Scientist: The target is the bacterial small ribosomal subunit protein bS16: MSVKIRLARRGKKNAPFYHIVVSDERQPRDSSFVELVGTYDVSSKEKRVVADKERIAYWLSKGAKPTETVSKLIKNI

The starting antibody Fv, numbered sequentially along each chain, is: VH: QVQLQQSDAELVKPGASVKISCKASGYDFTMGLMHWVKQKPEQGLEWIGYIYPYVGEAKYNEKFKGKATLTADKSSSTAYMQLNSLTSEDSAVYFCKMQPKHYWGQGTTLTVSS VL: DIVMTQSQKFMSTSLGNRVSVTCKASQNVHYALAWFQQKPGQSPKTLIYSADSRHSGVPDRFTGSGSGTDFTLTINNVQSEDLAEYFCQQSRSAPYTFGGGTKLEIK

Computed backbone of the complex, before any changes:
Amino acid sequence: MSVKIRLARRGKKNAPFYHIVVSDERQPRDSSFVELVGTYDVSSKEKRVVADKERIAYWLSKGAKPTETVSKLIKNI
Amino acid sequence: QVQLQQSDAELVKPGASVKISCKASGYDFTMGLMHWVKQKPEQGLEWIGYIYPYVGEAKYNEKFKGKATLTADKSSSTAYMQLNSLTSEDSAVYFCKMQPKHYWGQGTTLTVSS
Amino acid sequence: DIVMTQSQKFMSTSLGNRVSVTCKASQNVHYALAWFQQKPGQSPKTLIYSADSRHSGVPDRFTGSGSGTDFTLTINNVQSEDLAEYFCQQSRSAPYTFGGGTKLEIK
């Protein structure tokens, strides 16, 4: 199974905001994902990273590969 | 406890516009995507589009561009769909649906009658 | 557009039986598939998301399986309350299309 856990850009140039999504490795970035598992709001002080830890663990157990950026984000939560 | 409460049924005349609401509770409204779905009697379900409430960005099924406009109000945790230039073909039940995990609203029946 | 085909429009069964509802995608949708139940006069309810993950509160007699193009919703030990229509939906590529539905009747 070729899935990854990645950021999908949703915010404006000066207000970056991302969904954390599970998607296949050969996907269009913005229109295609298997599951939404969290958010990364660069400008938020209280909820900069919000993640569904149980769903992320499920996908990791199925061999999903987080990107380097996502790995760093979920490590601190 | 995730709940999506939609506005009441509407009876309108051809040519009018209507705005259907979907109030979200039980989760952070800005985290997800709010989808809108059309269901006509004896026909299948059609995806209209979604709105991303945090930034107000919407994506549409090409079939519904110009027909539907999706907006959201973060302060009231409410998503809206406006339907323009109504015809009898727009008579249907309209649902909102939240991702992640696909929570459904109860539906809003729209009847367009001359 | 990805076409989602549910080849059985109607199915009939008896209490306690096992039934399988199938859904075929015209293109690979990987795991981006959900199953919904709609009872007469009600809104849809999500049974399965991400091909095989059971939604909160859904009995374990409902299972989802498959990936890619061929998907199955299996209902074990069918109960009278399972009288409903069942739909699949892909979320791999917009527009996010639905199957045509399968109506399950209980004798």

Colleague: Every structure and binding outcome here comes from computation rather than experiment.

Scientist: What is your verdict on heavy-chain Y54R: a help, a hindrance, or neither?

Colleague: A predicted hindrance. Arginine keeps the tyrosine's contact with target F17 and adds a salt bridge to target D41, but light-chain A32 loses target V34. The contacts don't clearly explain the decline.

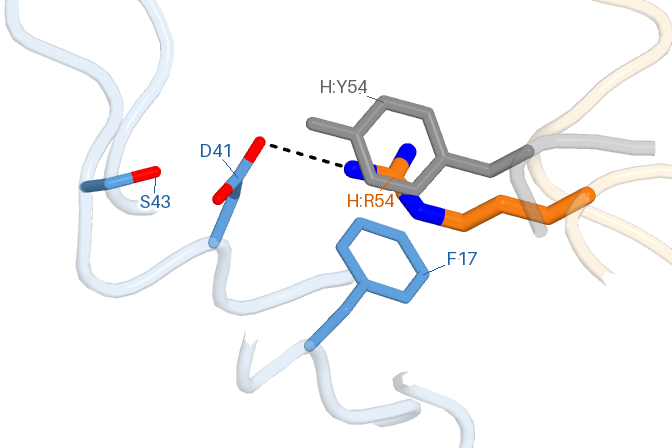
Heavy-chain Y54R near target F17 and D41, with the old side chain gray, the new one orange and target residues blue. Dashes in these pictures mark polar contacts in a single prediction; a bond that most other predictions lack is treated as absent in the text.

Scientist: How does light-chain Y31F + S50G affect the bound state?

Colleague: It is greatly destabilised in the model, with no reliable placement of the antibody. In the baseline, Y31 in CDR-L1 lies against target M1, V3, V34 and W59, while S50 in CDR-L2 hydrogen-bonds to target E35 and touches W59. Both changes remove a hydroxyl, and this mutant can't separate their effects.

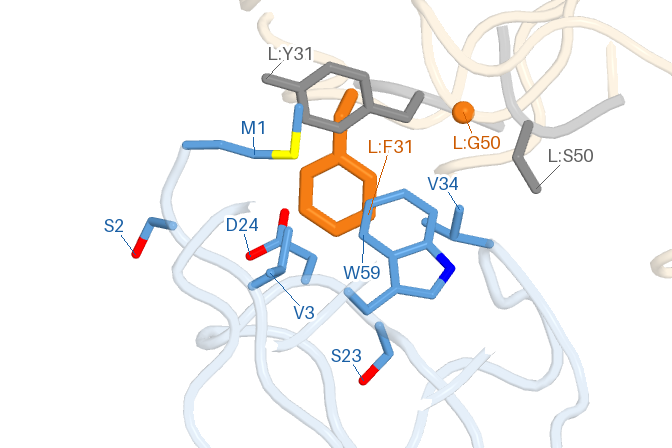
Light-chain Y31F + S50G near target M1, V3, V34 and W59.

Scientist: Is heavy-chain K101T + light-chain Y31H likely to harm binding?

Colleague: Yes, severely, by prediction; the binding geometry becomes uncertain. Threonine cannot replace the salt bridge from K101 in CDR-H3 to target D52, and histidine is smaller and more polar than the tyrosine covering that hydrophobic patch. Either could be responsible.

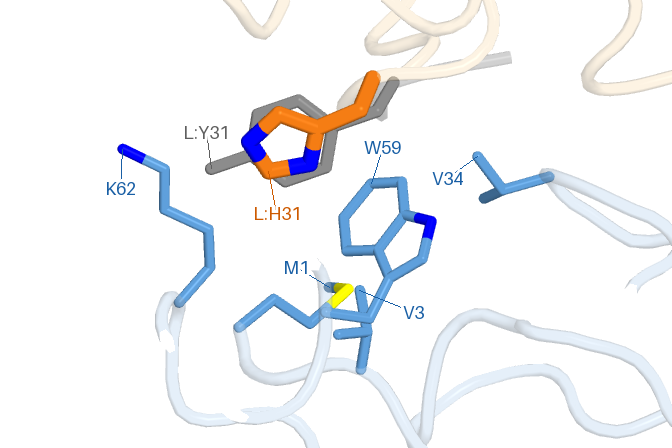
Light-chain Y31H near target M1, V3, V34 and W59.

Scientist: Assess whether heavy-chain Y52D + P100N damages binding.

Colleague: It does; predicted binding suffers. Aspartate forms a salt bridge with target R10 but gives up the ring's packing on R10, F17 and H19. Asparagine keeps proline's contact with target L36 and hydrogen-bonds to its backbone. Heavy-chain L33 also loses target H19 and F33, and light-chain Y31 loses V34. The new polar bonds apparently don't repay the lost packing.

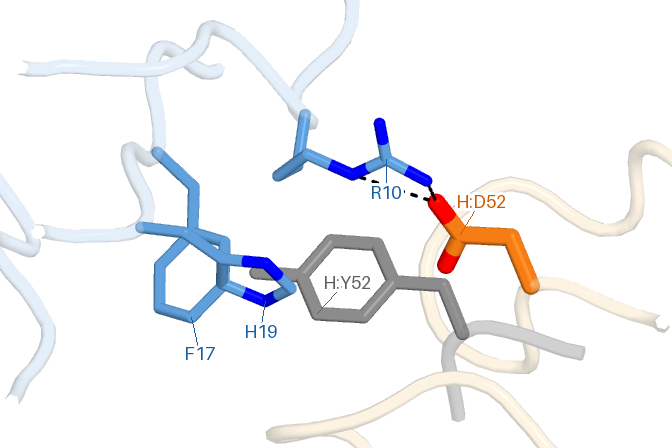
Heavy-chain Y52D near target R10, F17 and H19.

Scientist: True or false: light-chain Y31I + S53D would cost some binding.

Colleague: True, a great deal is predicted to go, and no dependable complex emerges. Aspartate could in principle pair with target R55, to which S53 hydrogen-bonds, while isoleucine lacks the tyrosine's reach and flat face. The blame can't be assigned.

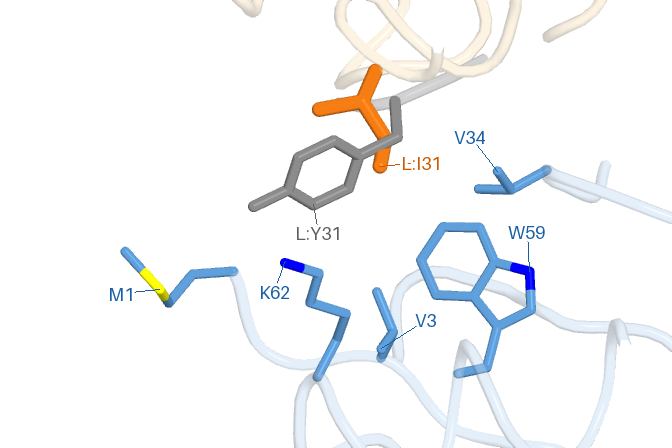
Light-chain Y31I near target M1, V3, V34 and W59.

Scientist: Consider heavy-chain P100G + K101R. Does it raise, lower, or preserve binding?

Colleague: It sharply lowers predicted binding, leaving the docking unresolved. Glycine removes the ring resting on target L36 and may loosen CDR-H3. Arginine retains the charge that pairs with target D52, but in a different shape.

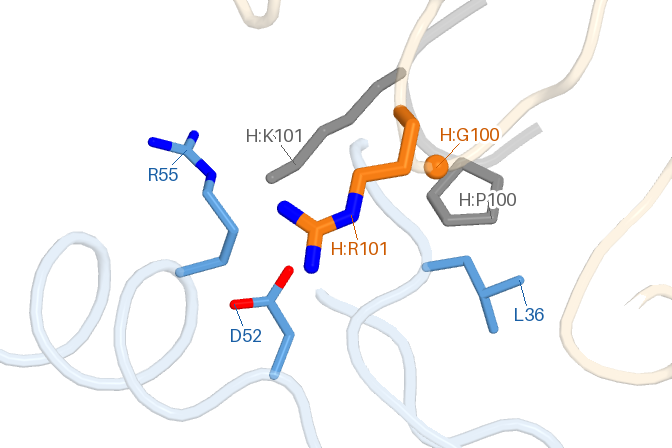
Heavy-chain P100G + K101R near target L36, D52 and R55.

Scientist: Does light-chain S50G alone help, hinder, or neither?

Colleague: It is a major hindrance in the prediction, again without a trustworthy pose. Glycine has no side chain to bond with target E35 or touch W59. This change suffices for a large loss, so the earlier pairing says little about Y31F.

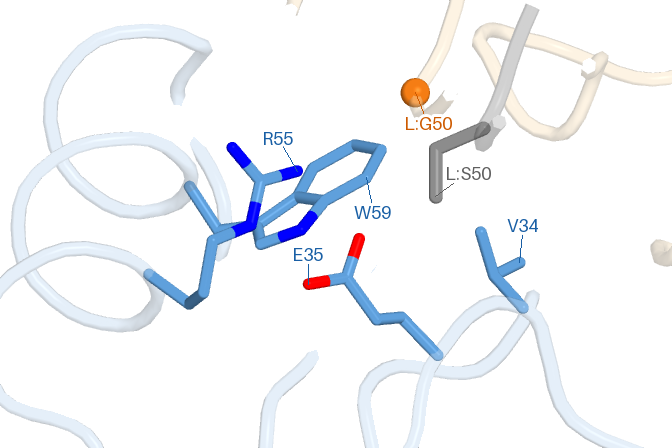
Light-chain S50G near target E35 and W59.

Scientist: How would you characterise the impact of heavy-chain T30L + light-chain H30V?

Colleague: The modelled bound state is stabilised, and this becomes the baseline. Light-chain V30 gives up histidine's hydrogen bond to target D24 but touches M1, D24 and V34, while neighbouring Y31 and A32 lose V34. Heavy-chain position 30 has no lasting contact either way. Valine's nonpolar packing is a plausible cause, though neither change is isolated.

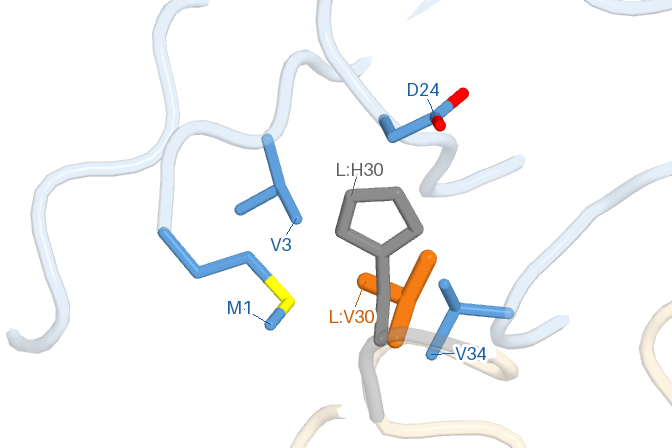
Light-chain H30V near target M1, D24 and V34.

Scientist: Is heavy-chain M31R likely to be harmful?

Colleague: No, it is predicted to be beneficial, and it joins the baseline. Methionine in CDR-H1 was touching only target T39. Arginine lies along target T39, K47 and V50, hydrogen-bonds to T39 and the K47 backbone, and bonds to H19 through its own backbone. A long stem with a hydrogen-donating tip seems to suit this surface. Heavy-chain Y54 and Q99 also gain target D41 and F33 respectively, and light-chain A32 regains V34.

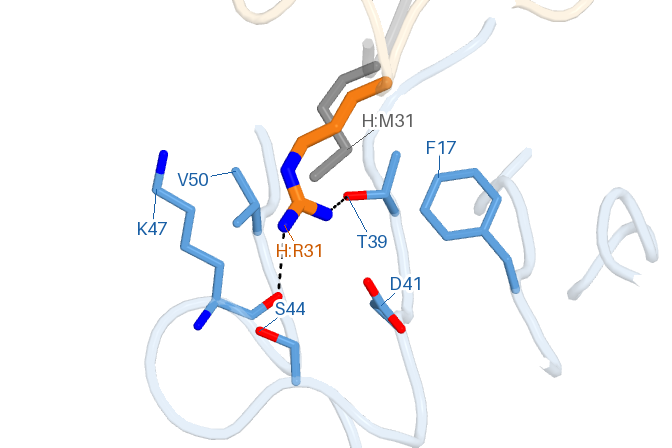
Heavy-chain M31R near target T39, K47 and V50.

Scientist: Does light-chain S91R damage binding?

Colleague: It does; computed binding suffers badly. Serine in CDR-L3 only grazes target F33 and V34, and arginine only grazes S32 and F33. Heavy-chain L33 gains target H19, but R31 loses its bond there, and Y54 and Q99 lose their new contacts. The added bulk may shift the whole fit.

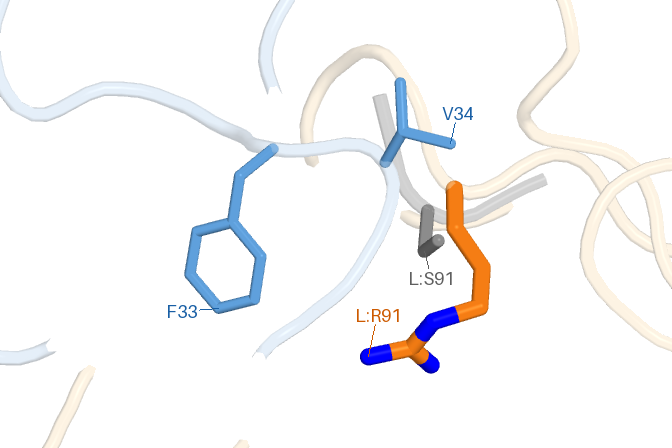
Light-chain S91R near target F33 and V34.

Scientist: True or false: heavy-chain Y52D + light-chain S50R would cost binding.

Colleague: True, and the predicted loss is large, with no convincing arrangement of the partners. Y52 now hydrogen-bonds to target R10 and packs against R10 and H19. Aspartate could complement R10, and arginine could complement target E35, but matching charges evidently isn't enough when side-chain size changes this much.

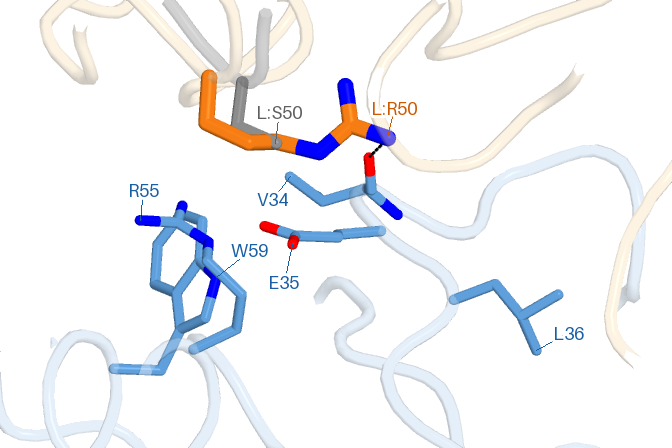
Light-chain S50R near target E35, R55 and W59.

Scientist: Consider heavy-chain Y50H + Y54R. Does binding rise, fall, or hold?

Colleague: It rises in the model, and both changes enter the baseline. In CDR-H2, Y50 only brushes target S31, and histidine makes no consistent contact. R54 keeps target F17 and turns simple contact with D41 into a salt bridge. That bridge also formed when Y54R alone fared worse, so the difference may lie in Y50H or the changes adopted since.

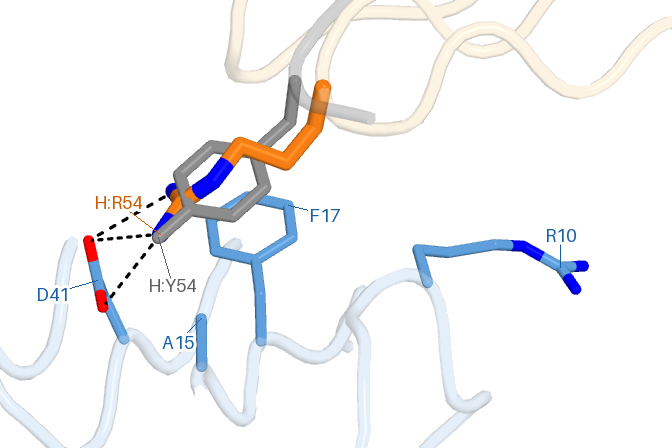
Heavy-chain Y54R near target F17 and D41.

Scientist: What is your verdict on heavy-chain R31I?

Colleague: A hindrance, according to the prediction. Isoleucine keeps the backbone bond to target H19 and touches T39, but loses K47, V50 and the hydrogen bond to T39. Light-chain S67 also loses target M1. A short, branched side chain seems unable to span this site.

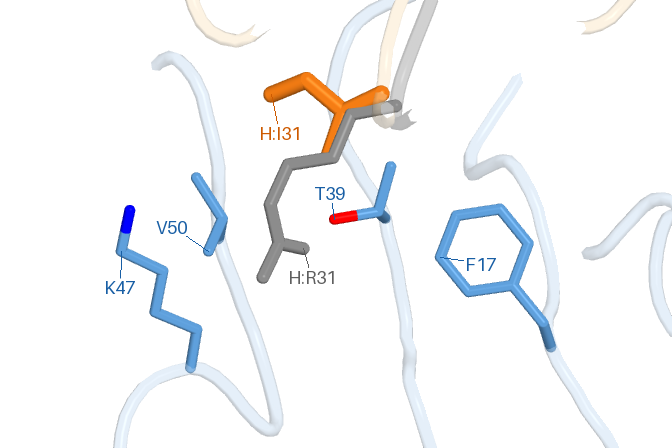
Heavy-chain R31I near target T39, K47 and V50.

Scientist: What does heavy-chain R31L + light-chain R92Y do to the bound state?

Colleague: It is about unaltered in the model, so the baseline stays. Leucine loses arginine's side-chain hydrogen bonds but packs against target F17, T39 and V50. Tyrosine trades the salt bridge to target D24 for packing on S32, F33 and V34, keeping the backbone bond to S32. Packing may replace the polar bonds, or one change may offset the other.

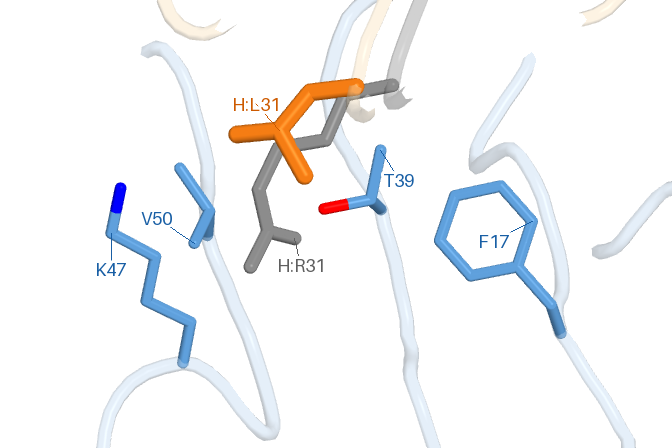
Heavy-chain R31L near target F17, T39 and V50.

Scientist: Is light-chain S50N likely to be harmful?

Colleague: Yes, it is expected to be very harmful, although asparagine still bonds to target E35 and touches W59. Nearby, light-chain Y31 loses target K62, A32 loses V34, and Y49 loses its hydrogen bond to R55. With glycine also faring badly, I infer that this site needs a hydrogen-bonding group small enough to leave its neighbours undisturbed.

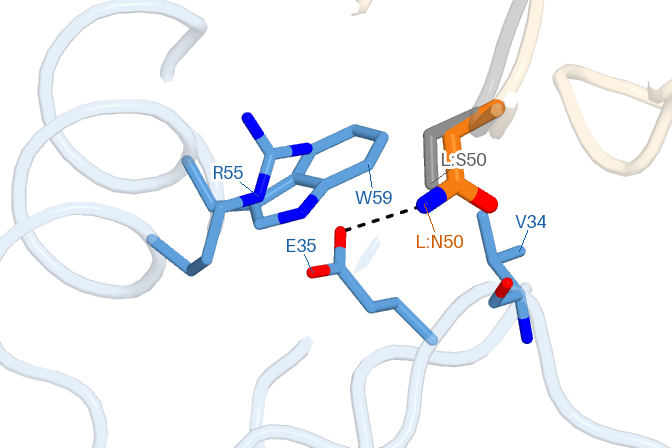
Light-chain S50N near target E35, R55 and W59.

Scientist: Assess whether heavy-chain P100I + light-chain Y31L damages binding.

Colleague: It does; modelled binding declines. Isoleucine retains target L36. Leucine touches target V34 and W59 but misses M1, V3 and K62, which tyrosine reaches. Light-chain D52 loses its salt bridge to target K62, and heavy-chain K101 loses R55. Reduced coverage is a plausible cause, though losing proline's rigidity may contribute.

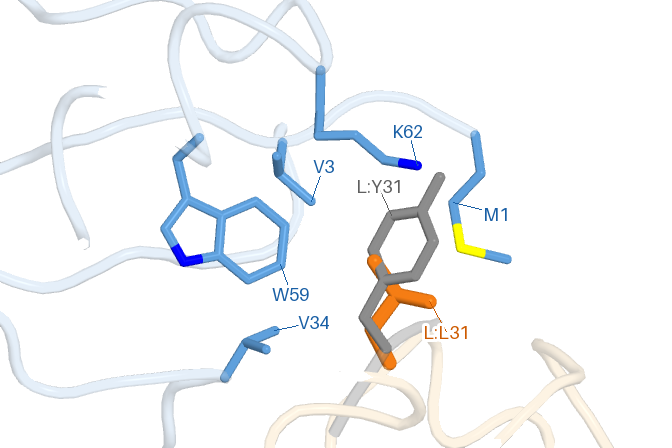
Light-chain Y31L near target M1, V3, W59 and K62.

Scientist: True or false: heavy-chain L30V + L33S would cost binding.

Colleague: True, much is lost in the prediction. L30 only skims target F17, whereas L33 rests against target F33, and neither replacement holds a contact. Heavy-chain Q99 also loses F33, V55 loses target G11, and K101 loses R55. Uncovering the aromatic F33 seems the likelier cause, but it isn't isolated.

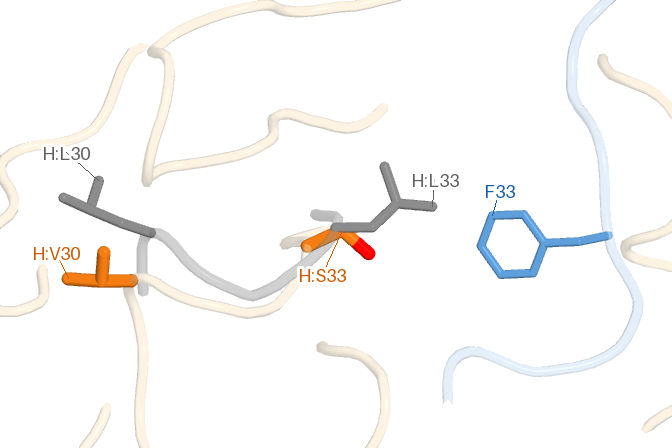
Heavy-chain L30V + L33S near target F33.

Scientist: Consider light-chain S93E. Does it raise, lower, or preserve binding?

Colleague: It roughly preserves predicted binding, and the baseline is unchanged. Neither serine nor glutamate engages the target steadily, so the added charge appears to have no partner.

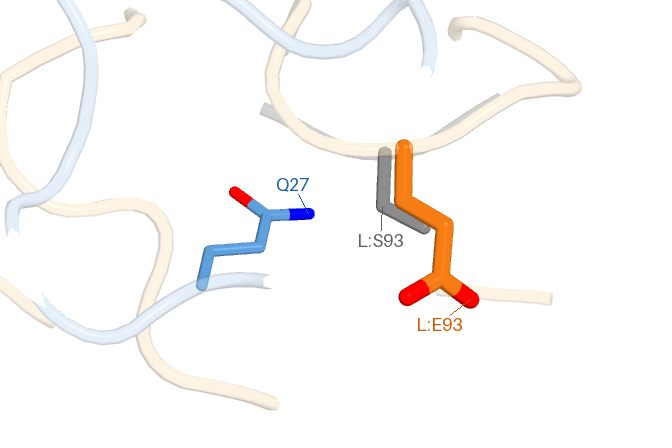
Light-chain S93E near target Q27.

Scientist: Which design is best overall?

Colleague: The one carrying heavy-chain T30L + M31R + Y50H + Y54R and light-chain H30V. It is predicted to bind far better than the start, with a confidently modelled interface. Its sequence is: VH: QVQLQQSDAELVKPGASVKISCKASGYDFLRGLMHWVKQKPEQGLEWIGHIYPRVGEAKYNEKFKGKATLTADKSSSTAYMQLNSLTSEDSAVYFCKMQPKHYWGQGTTLTVSS VL: DIVMTQSQKFMSTSLGNRVSVTCKASQNVVYALAWFQQKPGQSPKTLIYSADSRHSGVPDRFTGSGSGTDFTLTINNVQSEDLAEYFCQQSRSAPYTFGGGTKLEIK

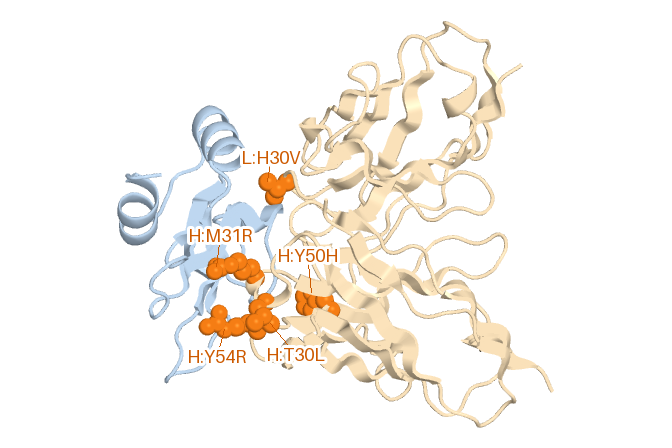
The whole final complex, with the target pale blue, the binder pale orange and side chains that differ from the start as orange spheres.

Scientist: What does this target want from a binder?

Colleague: The predictions favor broad packing with well-fitted polar bonds. On the heavy chain, that means a long arginine at 31 reaching target T39, K47 and V50, though leucine is tolerated alongside light-chain R92Y. They also favor tyrosine at 52 against target R10 and H19, leucine at 33 on F33, and P100 and K101 meeting target L36 and D52. Arginine at 54 pairs with target D41, but appears in an improvement only in combination.

On the light chain, they favor serine at 50 beside target E35 and W59, a small residue at 91, valine at 30, and tyrosine at 31 spanning target M1, V3, W59 and K62. Light-chain Y49, D52 and S53 supply polar bonds to the target helix bearing R55, Y58 and K62. The evidence is firmest for heavy-chain 31 and light-chain 50 and 91, where single changes support it.

The predictions argue against resizing light-chain S50, crowding position 91, shrinking the side chains that cover hydrophobic patches, and assuming that a new salt bridge will repay lost packing.